# Nanobody replacements against an SMI1/KNR4 family protein

The target is an SMI1/KNR4 family protein from Pseudomonadota.

Target sequence: MNIKSISGVAEINKGATQNELISLEVQLGNSIPSEYRTLLENANGFALKNGLIVYPTAEIFERNETFEVTEYAPGYLAIGDDSGGRAILISIEGNGVYLVDQGSMDPDEFELLSPTLSDWILQGCKLV

Starting nanobody, numbered sequentially along the chain: EVQLVESGGGVVQPGGSLRLSCAASGFTFSRFLMSWVRQAPGKGPEWVSSIVGSGLLKLYADSVKGRFTISRDNSKNTLYLQMNSLRPEDTALYYCAKEKNYRKGEEGYSSQGTLVTVSS

Co-folded model of the target and the binder:
Amino acid sequence: MNIKSISGVAEINKGATQNELISLEVQLGNSIPSEYRTLLENANGFALKNGLIVYPTAEIFERNETFEVTEYAPGYLAIGDDSGGRAILISIEGNGVYLVDQGSMDPDEFELLSPTLSDWILQGCKLV
Amino acid sequence: EVQLVESGGGVVQPGGSLRLSCAASGFTFSRFLMSWVRQAPGKGPEWVSSIVGSGLLKLYADSVKGRFTISRDNSKNTLYLQMNSLRPEDTALYYCAKEKNYRKGEEGYSSQGTLVTVSS
């Protein structure tokens, strides 16, 4: 995954260490999907000028707790937000990148952003 | 109740430096993205910089990038802004702001502000 080539990048962190990834998986109580692990290894959080934030490993558990993802959207993981009240989610067991209103966190209202995380990155992390 | 108390403003010559602090209480500081915002006389608010809860991701307005550094100390519940190479156009009231929680309907909160004046 090549984050640096995305148009409108505001900030990119260095990749997550294996200890940071292990700590995240311990906090979550689950392995993370392999594409998401690869993303974090390439950039431990990044932001676009349009307000997209993709979380560093240290934020992920707490953000999912705050959004109540496990309760309202079981089987999904929030990986970022748009700085305007919507969250970006991935499926823990499946594919797809989704957008949802943080207030509802309702799978019936998910908008599909991309069929896979790699494709979402390749297309420049579009929020439409 | 959320409280944000900033300090460190003052008068400085062009090319000078100041360090602003924002002491936070009444919420779990480490969970929230924090921002610095400024408002020049007669103008609307302008976002300056933001930092995620962990401190690992920092964002800057183009007008301050390379000159200002945002940081936080989660053990002291304090947000900082190091301002270097100050210019007259940096003159403004600077305040810190806590991200609102859209999920719970919690309000955002802003401090009162500290004045920074950059003049000869």

Every structure here, and every gain, loss or tie, is computed rather than measured.

## Round 1: E99F

The binder's Glu99 sits near a like charge, target Asp81. Should E99F be made, recognition of the target is predicted to deteriorate sharply relative to the parent, meaning the best design so far. No reliable pose emerges. Removing a repulsion might seem helpful, so the starting contacts don't explain this. Glu99 stays.

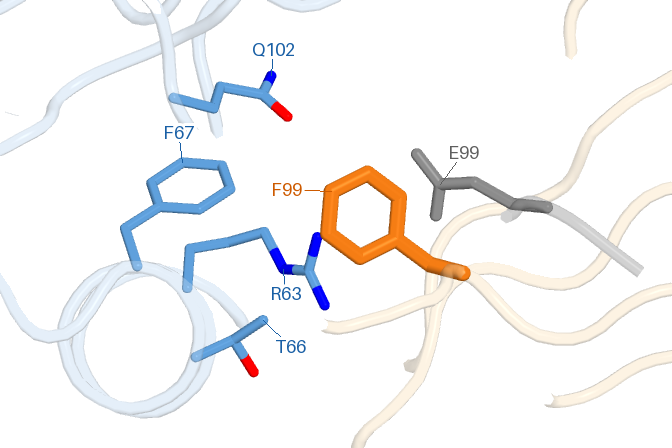
E99F, with the old side chain gray, the new one orange, and target Arg63, Thr66, Phe67 and Gln102 blue. The close-ups each come from a single predicted structure, whose polar contacts are dashed; a bond that most other predictions lack is treated as absent in the text.

## Round 2: N101L+Y102D

Binder Asn101 grazes target Thr66, while Tyr102 lies against the target's loop residues Gly84, Gly85 and Gln102. With N101L+Y102D, the binder is expected to bind far less readily, and the pair is dropped. Its placement becomes uncertain. Losing the ring could be responsible, but neither replacement is isolated.

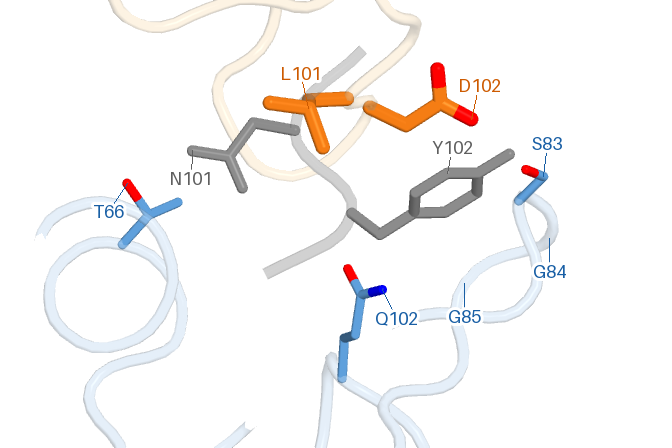
N101L+Y102D laid onto the parent's pose, with target Thr66, Gly84, Gly85 and Gln102.

## Round 3: R103M

Binder Arg103 hydrogen-bonds to the target backbone at Phe67, Gln102, Gly103 and Ser104, rests against Phe67 and Tyr72, and forms a salt bridge with Glu68. In silico, R103M should lower affinity greatly, so Arg103 remains. No convincing complex forms, probably because methionine offers length without charge or hydrogen-bond donors.

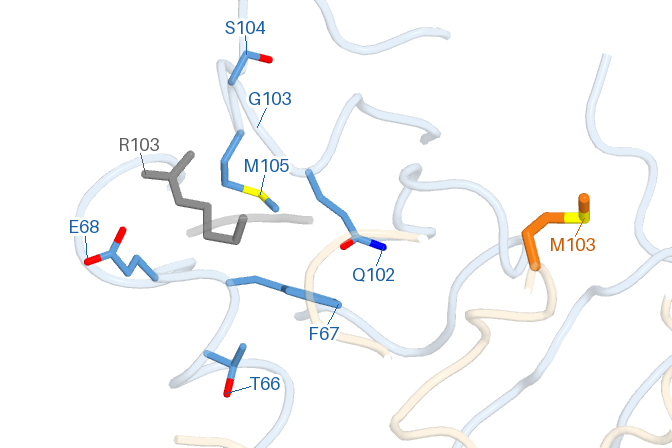
R103M laid onto the parent's pose, with target Phe67, Glu68 and Gln102 to Met105.

## Round 4: R103Q

R103Q puts a neutral amide into that same network of backbone bonds. Judged against the parent, it confers greatly diminished predicted binding and is discarded. The pose is again unresolved. Polarity alone seems insufficient, since glutamine lacks arginine's reach and charge.

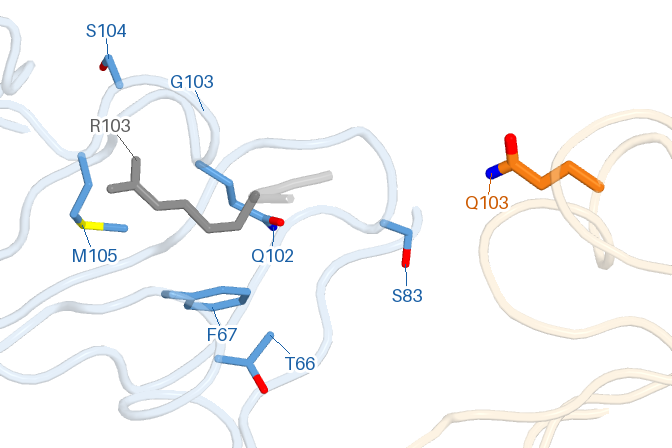
R103Q laid onto the parent's pose, with target Thr66, Phe67 and Gln102 to Met105.

## Round 5: Y102R

Y102R exchanges the binder ring covering target Gly84 and Gly85 for a flexible cation. Should it be made, modelled recognition will deteriorate severely, so Tyr102 stays. The variant finds no dependable position. Glycines leave the backbone exposed, and a flat ring plausibly covers it better than a charged side chain.

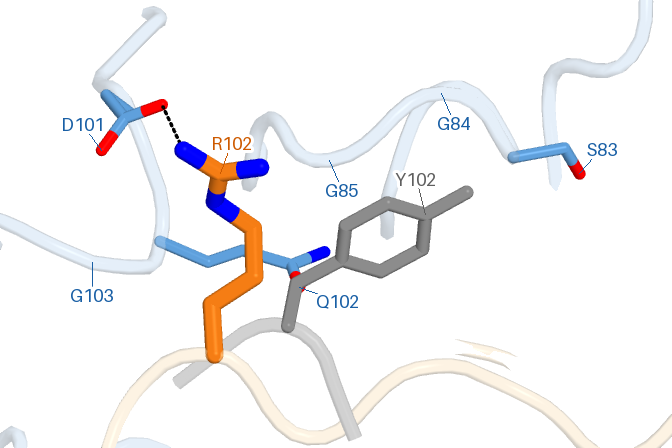
Y102R with target Ser83 to Gly85 and Asp101 to Gly103.

## Round 6: S54N+L57F

In the binder's CDR2, Ser54 hydrogen-bonds to target Glu59, and Leu57 leans on target Glu11 and Phe46. Carrying S54N+L57F, the binder is predicted to bind much less readily, and the parent stands. No trustworthy pose results. Both side chains grow, so crowding at either is possible.

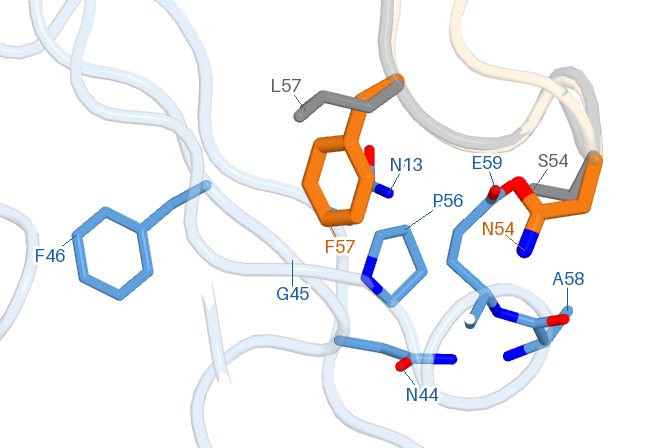
S54N+L57F laid onto the parent's pose, with target Asn13, Phe46, Pro56 and Glu59.

## Round 7: V52K

Binder Val52 sits against target Glu59. In silico, V52K should lower affinity steeply, and it is not kept. Although lysine could pair with glutamate, the model settles on no clear complex. The space may suit only a compact side chain.

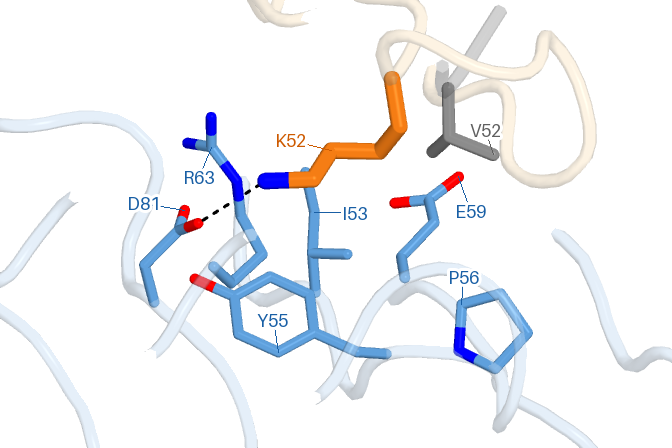
V52K with target Ile53, Tyr55, Glu59, Arg63 and Asp81.

## Round 8: L33R

Binder Leu33 only brushes target Ile53. Judged against the parent, L33R confers improved predicted binding and becomes the new parent. Arg33 lies along target Ile53, forms a salt bridge with Asp81 and hydrogen-bonds to Ser83. The gain likely comes from reaching polar partners that leucine cannot use.

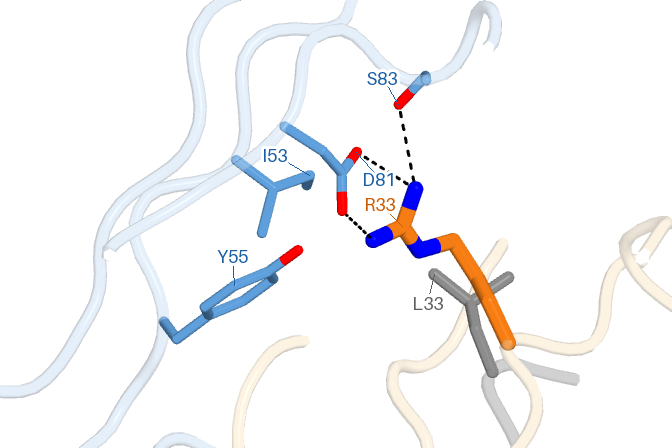
L33R with target Ile53, Tyr55, Asp81 and Ser83.

## Round 9: K58R

Binder Lys58 makes glancing contact with target Glu11. Should K58R be made, recognition is expected to continue essentially unaltered, so Lys58 stays. Arg58 gains a salt bridge and a backbone hydrogen bond with Glu11. However, binder Leu59 leaves target Ile53, and binder Arg103 loses its bond to target Phe67, perhaps cancelling the benefit.

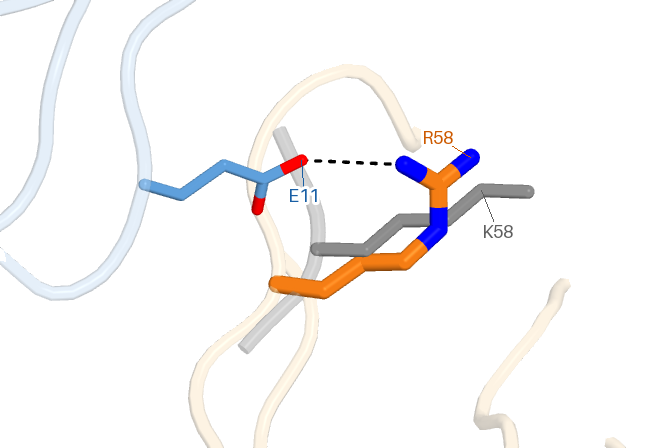
K58R with target Glu11.

## Round 10: L56Q+L57F

Binder Leu56 touches target Pro56 and makes a backbone hydrogen bond with Asn13, while its neighbour Leu57 meets target Glu11, Gly45 and Phe46. With L56Q+L57F, the modelled binder binds far less readily, and both are dropped.

Phe57 spreads across more of the target, but Gln56 only skims target Asn13 and Ala58. Elsewhere, binder Glu99 gains a salt bridge to target Arg63, and binder Arg103 loses its bond to target Phe67. The larger ring may displace its neighbour, though the pair leaves the blame unassigned.

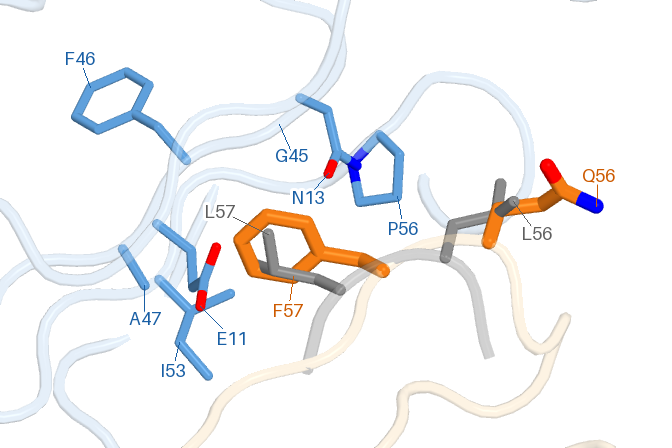
L56Q+L57F with target Glu11, Asn13, Phe46, Ile53 and Pro56.

## Round 11: S54D

Binder Ser54 holds target Glu59 through backbone and side-chain hydrogen bonds. In silico, S54D should lower affinity drastically, so serine stays. Asp54 touches target Ala58 but loses those bonds, although binder Gly53 picks up a backbone bond to Glu59. The likely trouble is an acid facing another acid where a hydroxyl once donated a hydrogen bond.

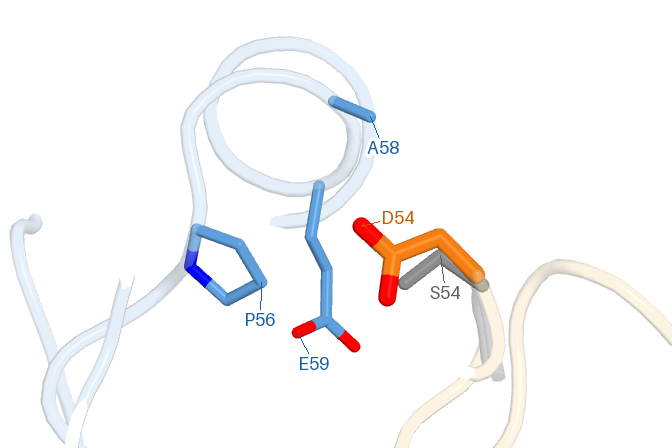
S54D with target Pro56, Ala58 and Glu59.

## Round 12: R103S

R103S shortens the binder side chain linking target Glu68 with the loop around Gly103. Against the parent, it confers much weaker computed binding and is rejected. Ser103 still touches target Phe67 and bonds to the Thr66 backbone, but appears too short to serve the rest of arginine's network.

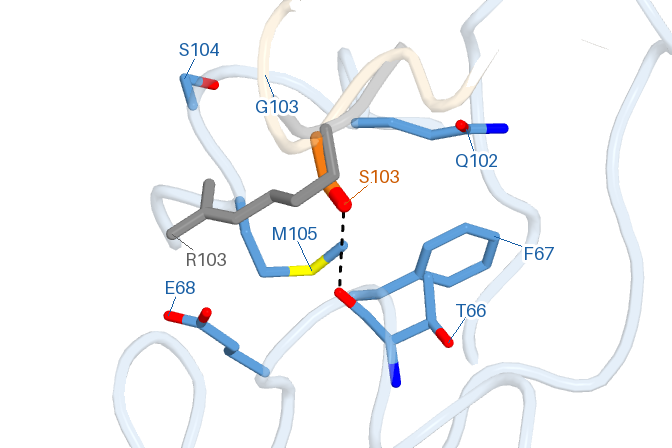
R103S with target Thr66 to Glu68 and Gln102 to Met105.

## Round 13: L56S

Binder Leu56, which contacts target Asn13 and Pro56, now changes alone. Should L56S be made, recognition is predicted to improve, and this variant becomes the parent. Ser56 keeps both contacts, while binder Gly53 gains a backbone bond to target Glu59 and binder Ser54 settles against target Ala58. A smaller residue may let the loop seat more closely.

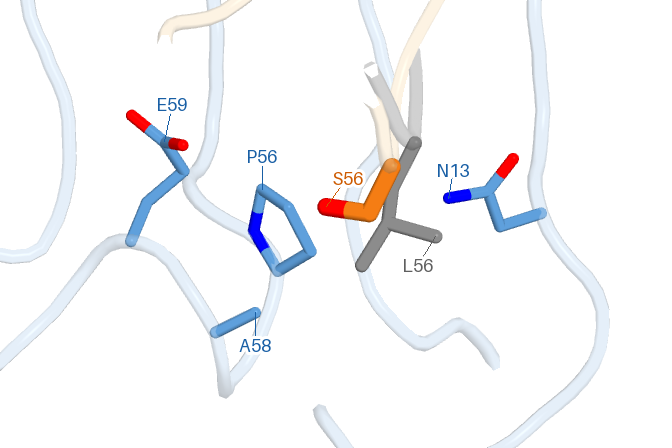
L56S with target Asn13, Pro56, Ala58 and Glu59.

## Round 14: K58H+K104S

Binder Lys58 hardly reaches target Glu11, whereas binder Lys104 forms a salt bridge with target Glu68. Given K58H+K104S, the binder is expected to bind about as before, and the parent is retained. His58 remains marginal and Ser104 has no lasting contact. Binder Arg103 gains contact with target Gly103 but loses its Phe67 hydrogen bond. The Lys104 bridge looks dispensable, possibly because Arg103 also pairs with Glu68.

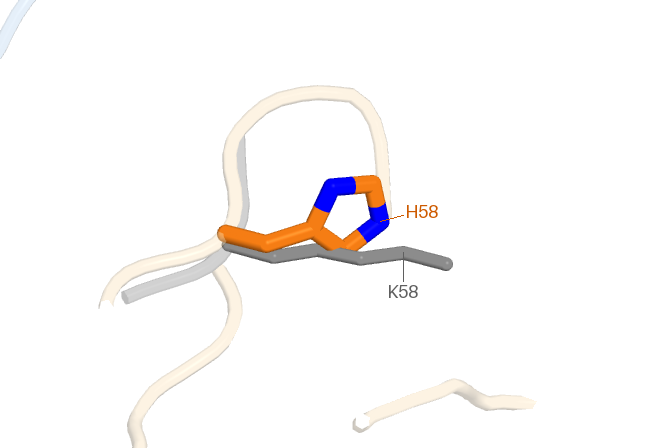
K58H, with no target residue near enough to draw.

## Round 15: R31N+K100A

Binder Arg31 lies against target Glu62, forms salt bridges with Glu62 and Glu65, and makes a backbone bond with Arg63. Binder Lys100 has no steady partner. In silico, R31N+K100A should raise affinity, and both are carried forward.

Asn31 keeps the packing and backbone bond without the salt bridges, Ala100 stays clear of the target, and binder Ser54 loses its packing against target Glu59. These contacts don't explain the gain, and neither replacement can take sole credit.

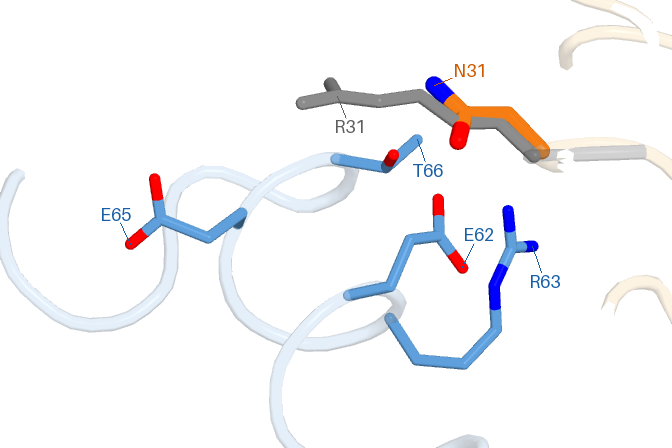
R31N with target Glu62, Arg63, Glu65 and Thr66.

## Round 16: K104R

Binder Lys104 pairs with target Glu68. Judged against the parent, K104R confers no appreciable change in predicted binding, so lysine stays. Arg104 makes the same salt bridge, and its larger head apparently adds nothing.

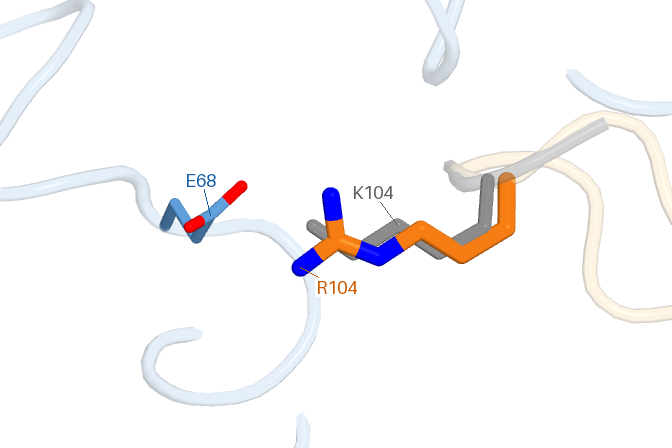
K104R with target Glu68.

## Round 17: R33A

Binder Arg33 engages target Ile53, Asp81 and Ser83. Should R33A be made, computed recognition will deteriorate badly, so Arg33 is kept. No credible pose remains. Alanine presumably reaches none of these partners, consistent with the advantage of arginine over leucine.

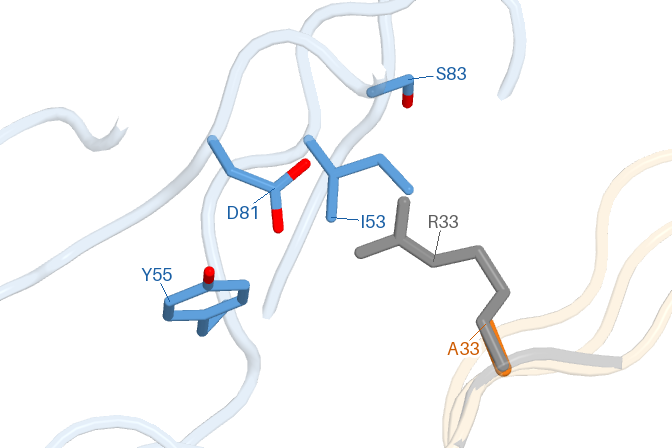
R33A laid onto the parent's pose, with target Ile53, Tyr55, Asp81 and Ser83.

## The resulting design: R31N+L33R+L56S+K100A

The best design overall comes from round 15. Its predicted binding is far better than the start's, and its interface is modelled with confidence.

Final sequence: EVQLVESGGGVVQPGGSLRLSCAASGFTFSNFRMSWVRQAPGKGPEWVSSIVGSGSLKLYADSVKGRFTISRDNSKNTLYLQMNSLRPEDTALYYCAKEANYRKGEEGYSSQGTLVTVSS

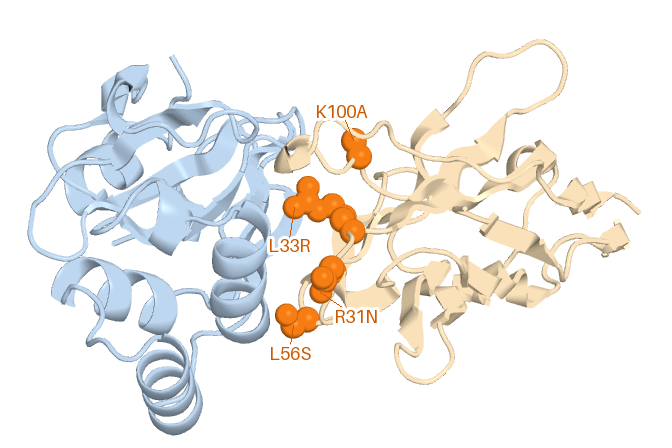
The whole final complex, with the target pale blue, the binder pale orange, and side chains that differ from the start as orange spheres.

## What this target wants

The predictions favor arginine at binder positions 33 and 103, each combining packing, hydrogen bonding and a salt bridge, to target Asp81 and Glu68 respectively. They also favor tyrosine at 102 over the target's Gly84 and Gly85. Binder Glu99 is worth keeping: despite lying near target Asp81, it pairs with target Arg63 in the final model.

Around target Pro56 and Glu59, the preference is for compact binder residues: Val52, a hydrogen-bonding Ser54 and Ser56, with Leu57 alongside. Binder positions 58 and 104 appear tolerant, while Asn31 and Ala100 are supported only as a pair.

The predictions argue against lysine at 52, aspartate at 54, phenylalanine at 99, charge at 102, and giving up either key arginine. Phe57 is suspect, though never tested alone. An extra salt bridge is no guarantee of better predicted binding, and the bridges that seem to matter come from side chains that also fit against the target.